# Editing an antibody Fv against the oxaloacetate decarboxylase alpha chain

The target was the oxaloacetate decarboxylase alpha chain, or possibly one domain of it. The site addressed by the antibody Fv spanned helices, strands and loops.

Target sequence: MSKVKTEILGPVISDFLKYEATPQTRVAVAADTGTKAGKFVEYPLRGKKLLALTDEADGKVVVQPLNCIIDLSKVADADVKAATTGKTLDALKKEGDAYGIVYQGTPIA

Starting Fv: VH: QVQLQQPGSELVRPGASVKLSCKASGYTDTDLFVHWVKQRPGQGLEWIGNILTVRGFTNYNEKFKRKATLTVDTSSNTAYMELSSLTSEDSAVYFCTVGYLEYWGQGTSVTVSS VL: DVVMTQTPLSLPVSLGDQASISCRSSQSLLFFDGLEYLHWYLQKPGQSPKLLIYKVSNRESGVPDRFSGSGSGTDFTLKISRVEAEDLGVYFCSQSMYLPYTFGGGTKLEIK

Folding the sequences together gives this model.
């Protein structure tokens, strides 16, 4: 309703989110103060990590848990590998496929 | 640039099924989601659903979920839509398109005739 | 489902005229990111739709600058400043804010 709330979704989303079926499935989740867009955060509903699309504001970041294409080219390789118990990019991609999340691009070494 | 190849026409009998193909070439990342859109003569465009070509994850318009089944063959980069229990209301042009609907196939004209 | 209502259904013009097409959505297409998920397509006879304008006012690559989009919330307009023969066909608006995606009924731009 108000344009004031659009500031929470931040200017950096396009660095990471290249496609989504609908913005209506974005979710705000708890994150530590100072968490930056491009870091993986816990998504409690699924017990898995998803990529923060925004910087932390008021203890929260925005993630897209469904039907999207995520570009990892500005994400640290170490953070990608730490995002799953399988500790590989391939493990992360397999997790995403079950929910229509496509991870693409080469993480930053 | 993505090119989406669809057969031009299909003639089918009422009550039968038809399987329409959409083969992508000139590959880009936006063709990982393939959408299907129906256009009947004198009526507008209707989004049927989409499929993620990597793993076959699907979303359906509720209106079509008992009519259409979306599948994909990742080895041939081909998406499919099967339309079942065909009636005259299913006579239409069916387009495939990708991503945010920015690249479209030429459409397949399906005619259901007894 | 979000209903997209276009007016007029038919728009006869002379070449060189300005054309204006209206699209109204049954729900706001403005999202929290400040963006509005409203798009415009042109379908020429015997062809598939082609994207012209995305997110209200952004021209797709290769689209002439005589096409412009505007509007907000539920009311949107496509303008063609000087109609050329290649612009004739049926124009559709669409929304990608809500699933299912929905389209307007179309506006046929044709010669008087």
């Amino acid at each position: 309703m108000s344009k004031v709330k659009t500031e929470i979704l931040g200017p950096v989303i396009s660095d990471f989110l290249k496609y989504e079926a609908t913005p209506q499935t974005r979710v705000a989740v708890a994150a530590d103060t100072g968490t930056k867009a491009g870091k993986f955060v816990e998504y409690p509903l699924r017990g898995k990590k998803l990529l923060a699309l925004t910087d932390e504001a008021d203890g929260k970041v925005v993630v897209q848990p469904l039907n999207c294409i995520i570009d990892l080219s500005k994400v640290a390789d170490a953070d990608v590998k730490a995002a799953t118990t399988g500790k590989t990019l391939d493990a992360l991609k397999k997790e995403g496929d079950a929910y229509g999340i496509v991870y693409q691009g080469t993480p930053i070494a | 640039q993505v090119q989406l190849q669809q057969p031009g026409s299909e003639l089918v009998r009422p009550g039968a099924s038809v399987k329409l193909s959409c083969k992508a070439s000139g590959y880009t990342d936006t063709d990982l989601f393939v959408h299907w859109v129906k256009q009947r003569p004198g009526q507008g465009l209707e989004w049927i659903g989409n499929i993620l070509t990597v793993r076959g994850f699907t979303n359906y318009n509720e209106k079509f979920k008992r009519k259409a089944t979306l599948t994909v063959d990742t080895s041939s980069n081909t998406a499919y839509m099967e339309l079942s229990s065909l009636t005259s209301e299913d006579s239409a042009v069916y387009f495939c398109t990708v991503g945010y609907l920015e690249y479209w196939g030429q459409g397949t004209s399906v005619t259901v005739s007894s | 489902d979000v209903v997209m209502t276009q007016t007029p259904l038919s728009l006869p013009v002379s070449l060189g005229d300005q054309a204006s097409i209206s699209c109204r959505s049954s729900q706001s297409l403005l999202f929290f990111d400040g963006l509005e998920y409203l798009h415009w397509y042109l379908q020429k006879p015997g062809q598939s739709p082609k994207l012209l304008i995305y997110k209200v006012s952004n021209r797709e690559s290769g689209v002439p600058d005589r096409f412009s989009g505007s509007g907000s919330g539920t009311d949107f307009t496509l303008k063609i400043s000087r109609v050329e023969a290649e612009d004739l066909g049926v124009y559709f608006c669409s929304q990608s804010m809500y699933l299912p995606y929905t389209f307007g009924g179309g506006t046929k731009l044709e010669i008087k």

HC and LC mark the binder's heavy and light chains, each numbered sequentially rather than by an antibody scheme. All structures and outcomes here were computed, not measured, and real binding may differ.

In the starting model, the HC met target Y19, E20, N67, I69 and parts of the stretch from D97 to Q104. The LC lay mainly against target residues between Y19 and R26.

## Trial 1: LC positions 31, 98 and 99

Changing LC F to L at position 31, Y to D at position 98 and L to G at position 99 is worth a look, because it sharply impaired predicted binding. LC F31 had rested against target P23, Q24 and R26, LC Y98 against target Q24, and LC L99 against target T22. The variant could not be placed reliably, so lost packing was only a plausible explanation.

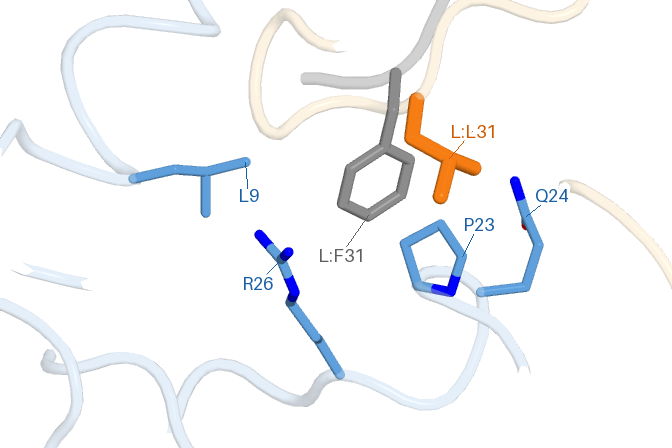
LC F to L at position 31, overlaid on the earlier pose, with the old side chain gray, the new one orange and target P23, Q24 and R26 blue. The close-ups each come from a single predicted structure, whose polar contacts are dashed; the discussion ignores those that don't recur across predictions.

## Trial 2: HC positions 33 and 57, LC position 99

With HC F to W at position 33, HC F to I at position 57 and LC L to E at position 99, the binder was predicted to hold the target much less firmly. HC F33 had nestled against target Y19, N67 and I69, HC F57 against target A98, Y99 and G100, and LC L99 against target T22. No trustworthy pose emerged to show how their replacements fitted.

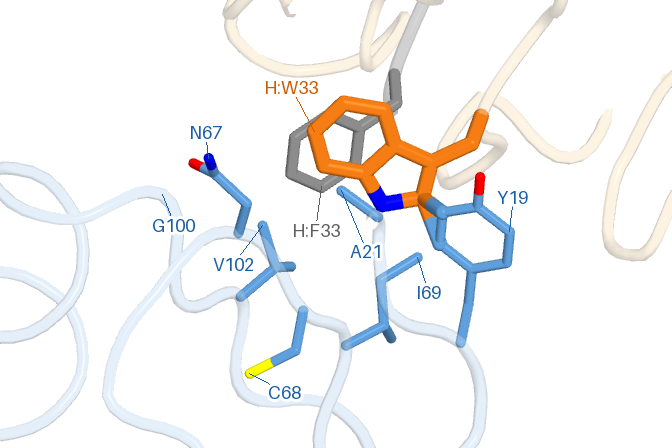
HC F to W at position 33, with target Y19, N67 and I69.

## Trial 3: HC position 99

The variant with HC G to N at position 99 outperformed the best design so far in modelled binding. Glycine had only grazed target Y19, whereas asparagine packed against it and formed a backbone hydrogen bond to it. Adding a side chain probably filled space and steadied this CDR-H3 loop. The edit was carried forward.

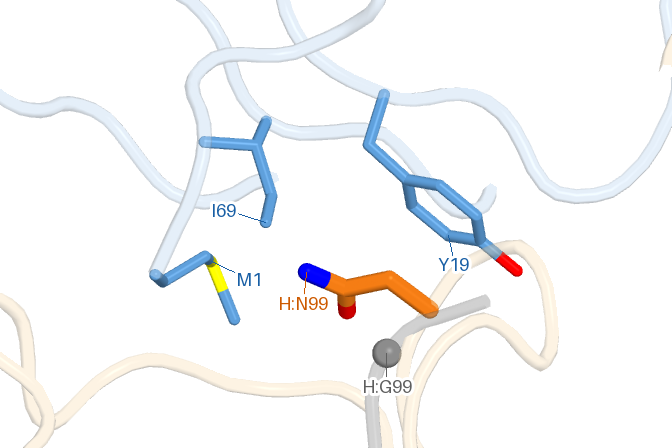
HC G to N at position 99, with target M1, Y19 and I69.

## Trial 4: HC positions 52 and 55, LC position 97

With HC L to I at position 52, HC R to N at position 55 and LC M to L at position 97, predicted binding improved greatly. HC I52 kept the packing against target G100 and V102. HC N55 still touched target D97, with a hydrogen bond replacing the salt bridge. LC L97 preserved the backbone hydrogen bond to target T22 and the contacts with P23 and Q24.

Elsewhere, HC F33 reached target C68, HC V54 met target V102, and LC Y98 hydrogen-bonded to target Q24. This suggested a closer overall fit, though no single edit could be credited. All three were kept.

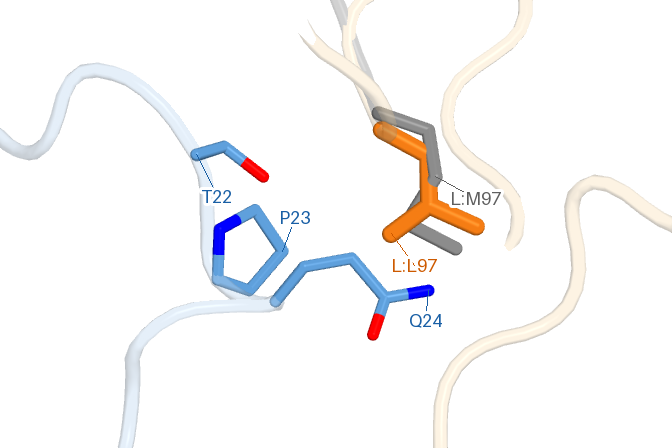
LC M to L at position 97, with target T22, P23 and Q24.

## Trial 5: HC position 33

With HC F to L at position 33, computed affinity was far lower than that of the best design so far. The ring had contacted target Y19, N67, C68 and I69, but leucine merely brushed target E20 and A21. Despite some new contacts nearby, HC H35 lost its hydrogen bond to target Y19, and HC D31 and I52 left target V102. The broad ring apparently supported its neighbours too, and it stayed.

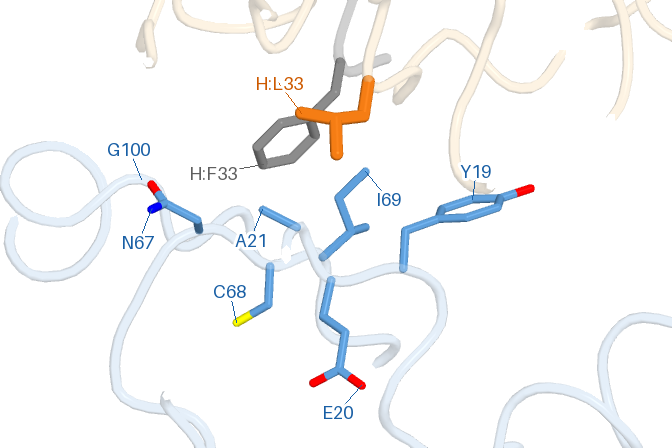
HC F to L at position 33, with target Y19 to A21 and N67 to I69.

## Trial 6: HC positions 31 and 57

Pairing HC D to A at position 31 with HC F to Y at position 57 deserves attention, because it improved modelled binding. The contacts did not explain why: HC position 31 still touched target V102, and HC position 57 still lay on target A98, Y99 and G100. Removing a charge beside a nonpolar valine may have helped, but neither edit was tested alone. Both were carried forward.

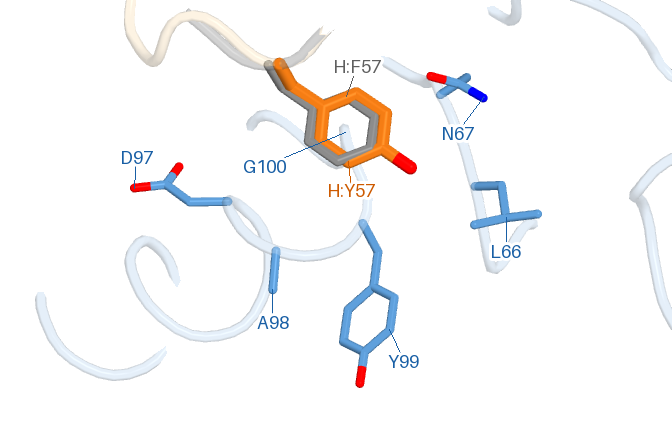
HC F to Y at position 57, with target A98, Y99 and G100.

## Trial 7: HC position 33, LC positions 54 and 99

With HC F to Y at position 33, LC Y to K at position 54 and LC L to G at position 99, the binder's predicted grip was much looser. HC Y33 hydrogen-bonded to the backbone of target C68 and G100, but HC H35 and N99 lost their hydrogen bonds to target Y19, and HC V54 left target V102. LC G99 gave up target T22, while LC position 54, in the framework, made no lasting contact either way. The new bonds apparently did not offset the losses, and the edits were dropped.

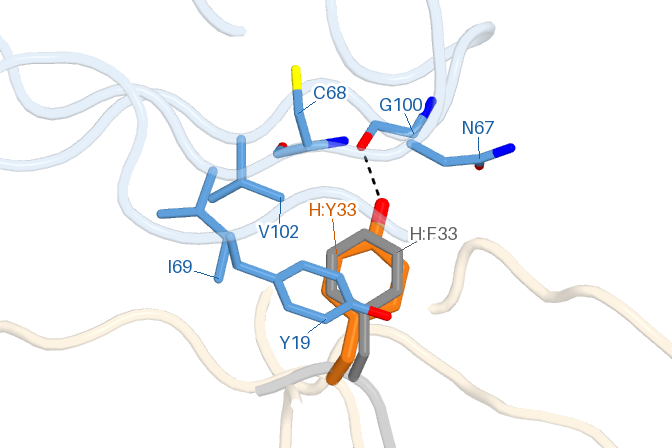
HC F to Y at position 33, with target Y19, C68 and G100.

## Trial 8: HC positions 33 and 54, LC position 97

The variant with HC F to W at position 33, HC V to T at position 54 and LC L to F at position 97 fell far short of the best design so far in computed binding. HC W33 traded target C68 for G100, and the more polar HC T54 scarcely reached target V102. LC F97 kept leucine's contacts, but LC F31 lost its packing and LC Y98 its hydrogen bond at target Q24. The larger rings may have crowded the interface.

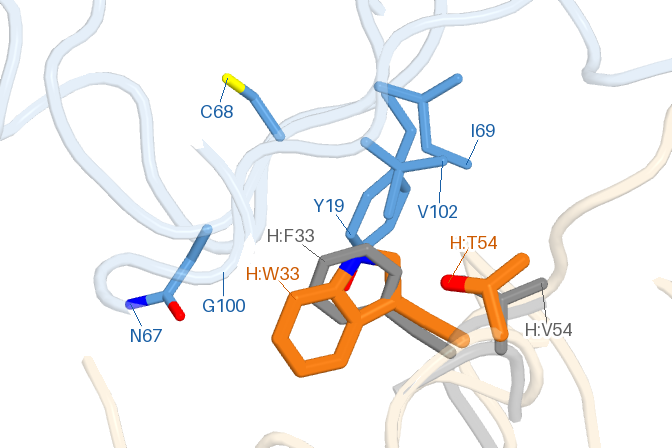
HC F to W at position 33 and V to T at position 54, with target Y19, C68, G100 and V102.

## Trial 9: LC position 37

With LC Y to K at position 37, predicted binding weakened. Tyrosine had lain against target P23, whereas lysine only skimmed target I8 and P23. LC F31 also lost target Q24, and LC D33 its salt bridge to target R26. Aromatic rings pack well against proline, and a flexible, charged chain was probably a poor substitute.

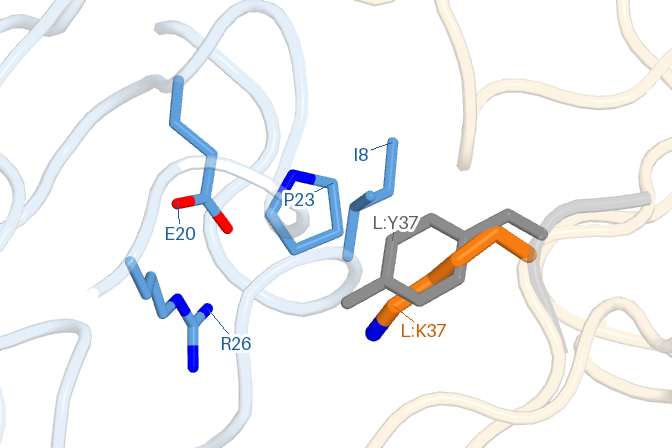
LC Y to K at position 37, with target I8, P23 and R26.

## Trial 10: HC position 33

The variant with HC F to I at position 33 had a far lower expected affinity than the best design so far. Isoleucine kept target Y19 and I69 but no longer reached N67 or C68, and HC H35 and N99 lost their hold on target Y19. As with leucine, a hydrophobic side chain without the ring's shape seemed insufficient.

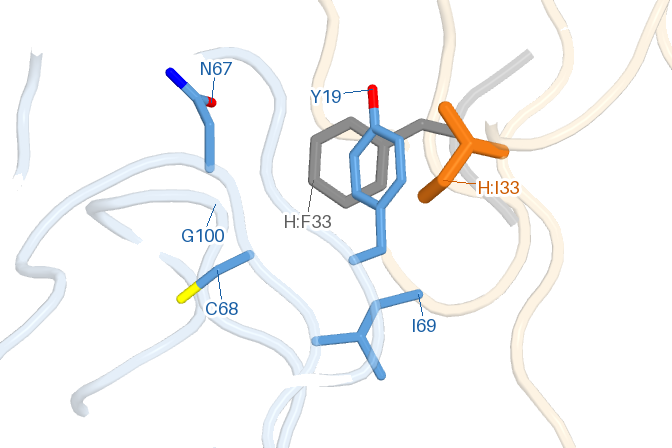
HC F to I at position 33, with target Y19, N67, C68 and I69.

## Trial 11: HC positions 57 and 99

Combining HC Y to N at position 57 with HC N to D at position 99 is instructive, because it severely impaired computed binding. HC N57 exchanged packing across target A98, Y99 and G100 for a hydrogen bond to the backbone of target D97. HC D99 gained a salt bridge to target K5 and still touched target Y19, but lost the backbone hydrogen bond. The new polar contacts were probably worth less than those they replaced.

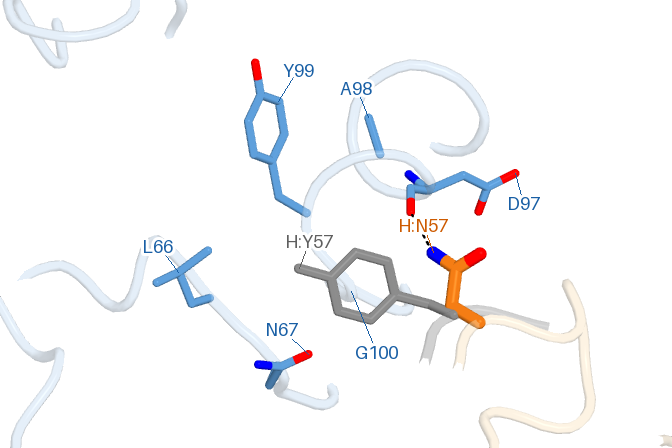
HC Y to N at position 57, with target D97 to G100.

## Trial 12: HC positions 35 and 100, LC position 37

With HC H to M at position 35, HC Y to I at position 100 and LC Y to M at position 37, the binder was modelled as holding the target far less firmly. HC M35 lost the hydrogen bond to target Y19, and LC M37 the contact with target P23. HC Y100 by then only grazed target Y19, and isoleucine touched target E20 and A21 just as lightly. The pose shifted and other contacts broke, including HC N99's backbone hydrogen bond, so no one edit could be blamed.

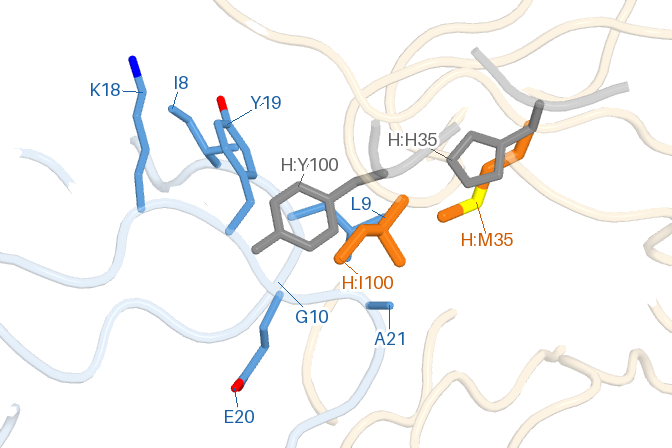
HC Y to I at position 100 and H to M at position 35, with target Y19, E20 and A21.

## Trial 13: LC positions 33 and 99

The variant with LC D to Y at position 33 and LC L to F at position 99 roughly paralleled the best design so far in predicted binding. LC Y33 gave up the salt bridge to target R26, while LC F99 kept target T22 and added A21. Hydrogen bonds from LC Y98 to target Q24 and from LC Y101 to target Y19 also disappeared. Either these polar contacts mattered little or the extra packing compensated. The edits were not kept.

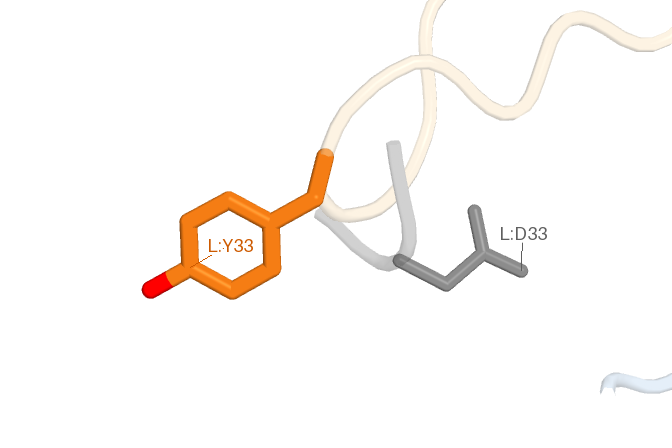
LC D to Y at position 33, with the old binder overlaid on the new pose and no target residue near enough to draw.

## Trial 14: HC position 59

With HC N to Q at position 59, modelled binding held about steady. Both amides hydrogen-bonded to target N67, suggesting room for either length. The asparagine was retained.

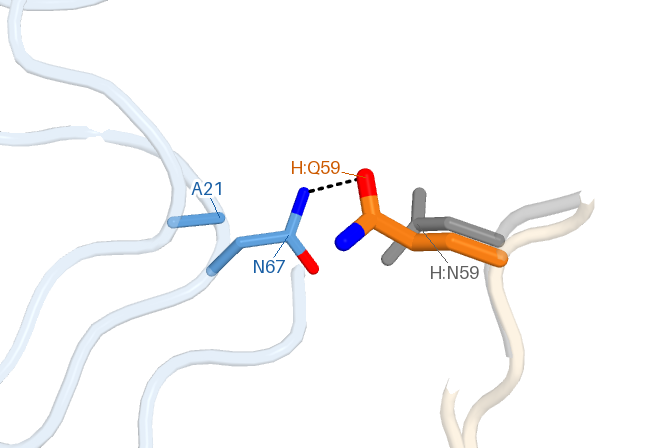
HC N to Q at position 59, with target A21 and N67.

## Trial 15: HC positions 33, 57 and 103

After changing HC F to M at position 33, Y to K at position 57 and Y to F at position 103, computed affinity was far below that of the best design so far. Of their former partners, HC M33 kept only target Y19 and HC K57 only target G100. HC position 103 had no stable contact before or after. The pose moved and HC N99 lost its backbone hydrogen bond, plausibly because two supporting rings were gone.

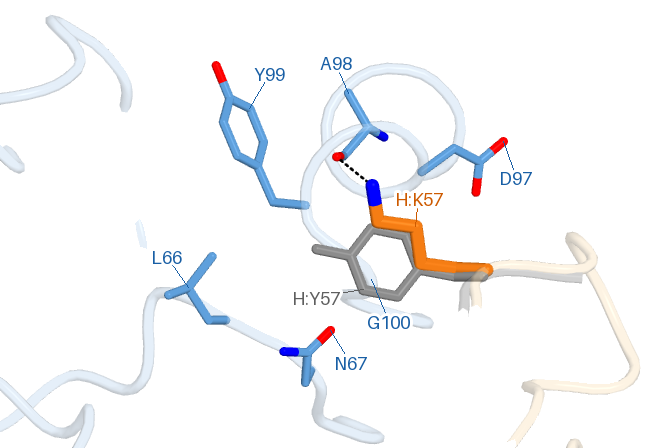
HC Y to K at position 57, with target A98, Y99 and G100.

## Trial 16: HC position 33, LC positions 33 and 97

The set of HC F to L at position 33, LC D to T at position 33 and LC L to R at position 97 merits a look, because it greatly impaired predicted binding. It removed the ring beside target Y19 and the charge paired with target R26, and replaced the leucine against target P23 and Q24. The pose was too uncertain to interpret, although the HC edit alone had been very costly in trial 5.

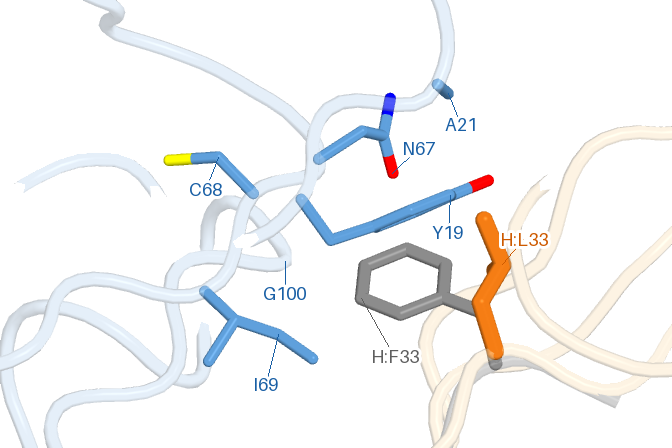
HC F to L at position 33, overlaid on the earlier pose, with target Y19, N67, C68 and I69.

## The resulting design

The best design overall came from trial 6 and was predicted to bind far better than the start, with a confidently modelled interface. It carried HC A31, I52, N55, Y57 and N99, together with LC L97.

Final Fv: VH: QVQLQQPGSELVRPGASVKLSCKASGYTDTALFVHWVKQRPGQGLEWIGNIITVNGYTNYNEKFKRKATLTVDTSSNTAYMELSSLTSEDSAVYFCTVNYLEYWGQGTSVTVSS VL: DVVMTQTPLSLPVSLGDQASISCRSSQSLLFFDGLEYLHWYLQKPGQSPKLLIYKVSNRESGVPDRFSGSGSGTDFTLKISRVEAEDLGVYFCSQSLYLPYTFGGGTKLEIK

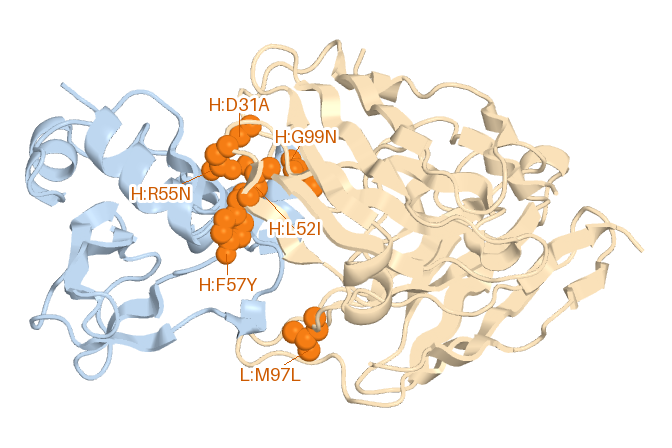
The whole final complex, with the target pale blue, the binder pale orange and the side chains that differ from the start as orange spheres.

## What this target wants from a binder

The predictions most clearly favored phenylalanine at HC position 33, spanning target Y19, N67, C68 and I69. Around it, they favored keeping the hydrogen bonds to target Y19 from HC H35 and N99, the latter an improvement on glycine by itself.

The preferred design also placed an aromatic ring at HC position 57 against target A98 to G100, nonpolar HC A31, I52 and V54 around target V102, and HC N55 at target D97, though this evidence came from combined edits. On the LC, the predictions favored tyrosine at position 37 against target P23, with LC F31, L97, Y98 and L99 covering the target's T22 to R26 stretch. HC position 59 accepted either amide, and LC positions 33 and 99 tolerated a joint change to aromatic residues.

The predictions argued against leucine or isoleucine at HC position 33, and every combination that replaced this phenylalanine also fared much worse. They likewise disfavored variants lacking the ring at HC position 57 or LC position 37, and those that gained a polar contact while giving up packing and hydrogen bonding to target Y19.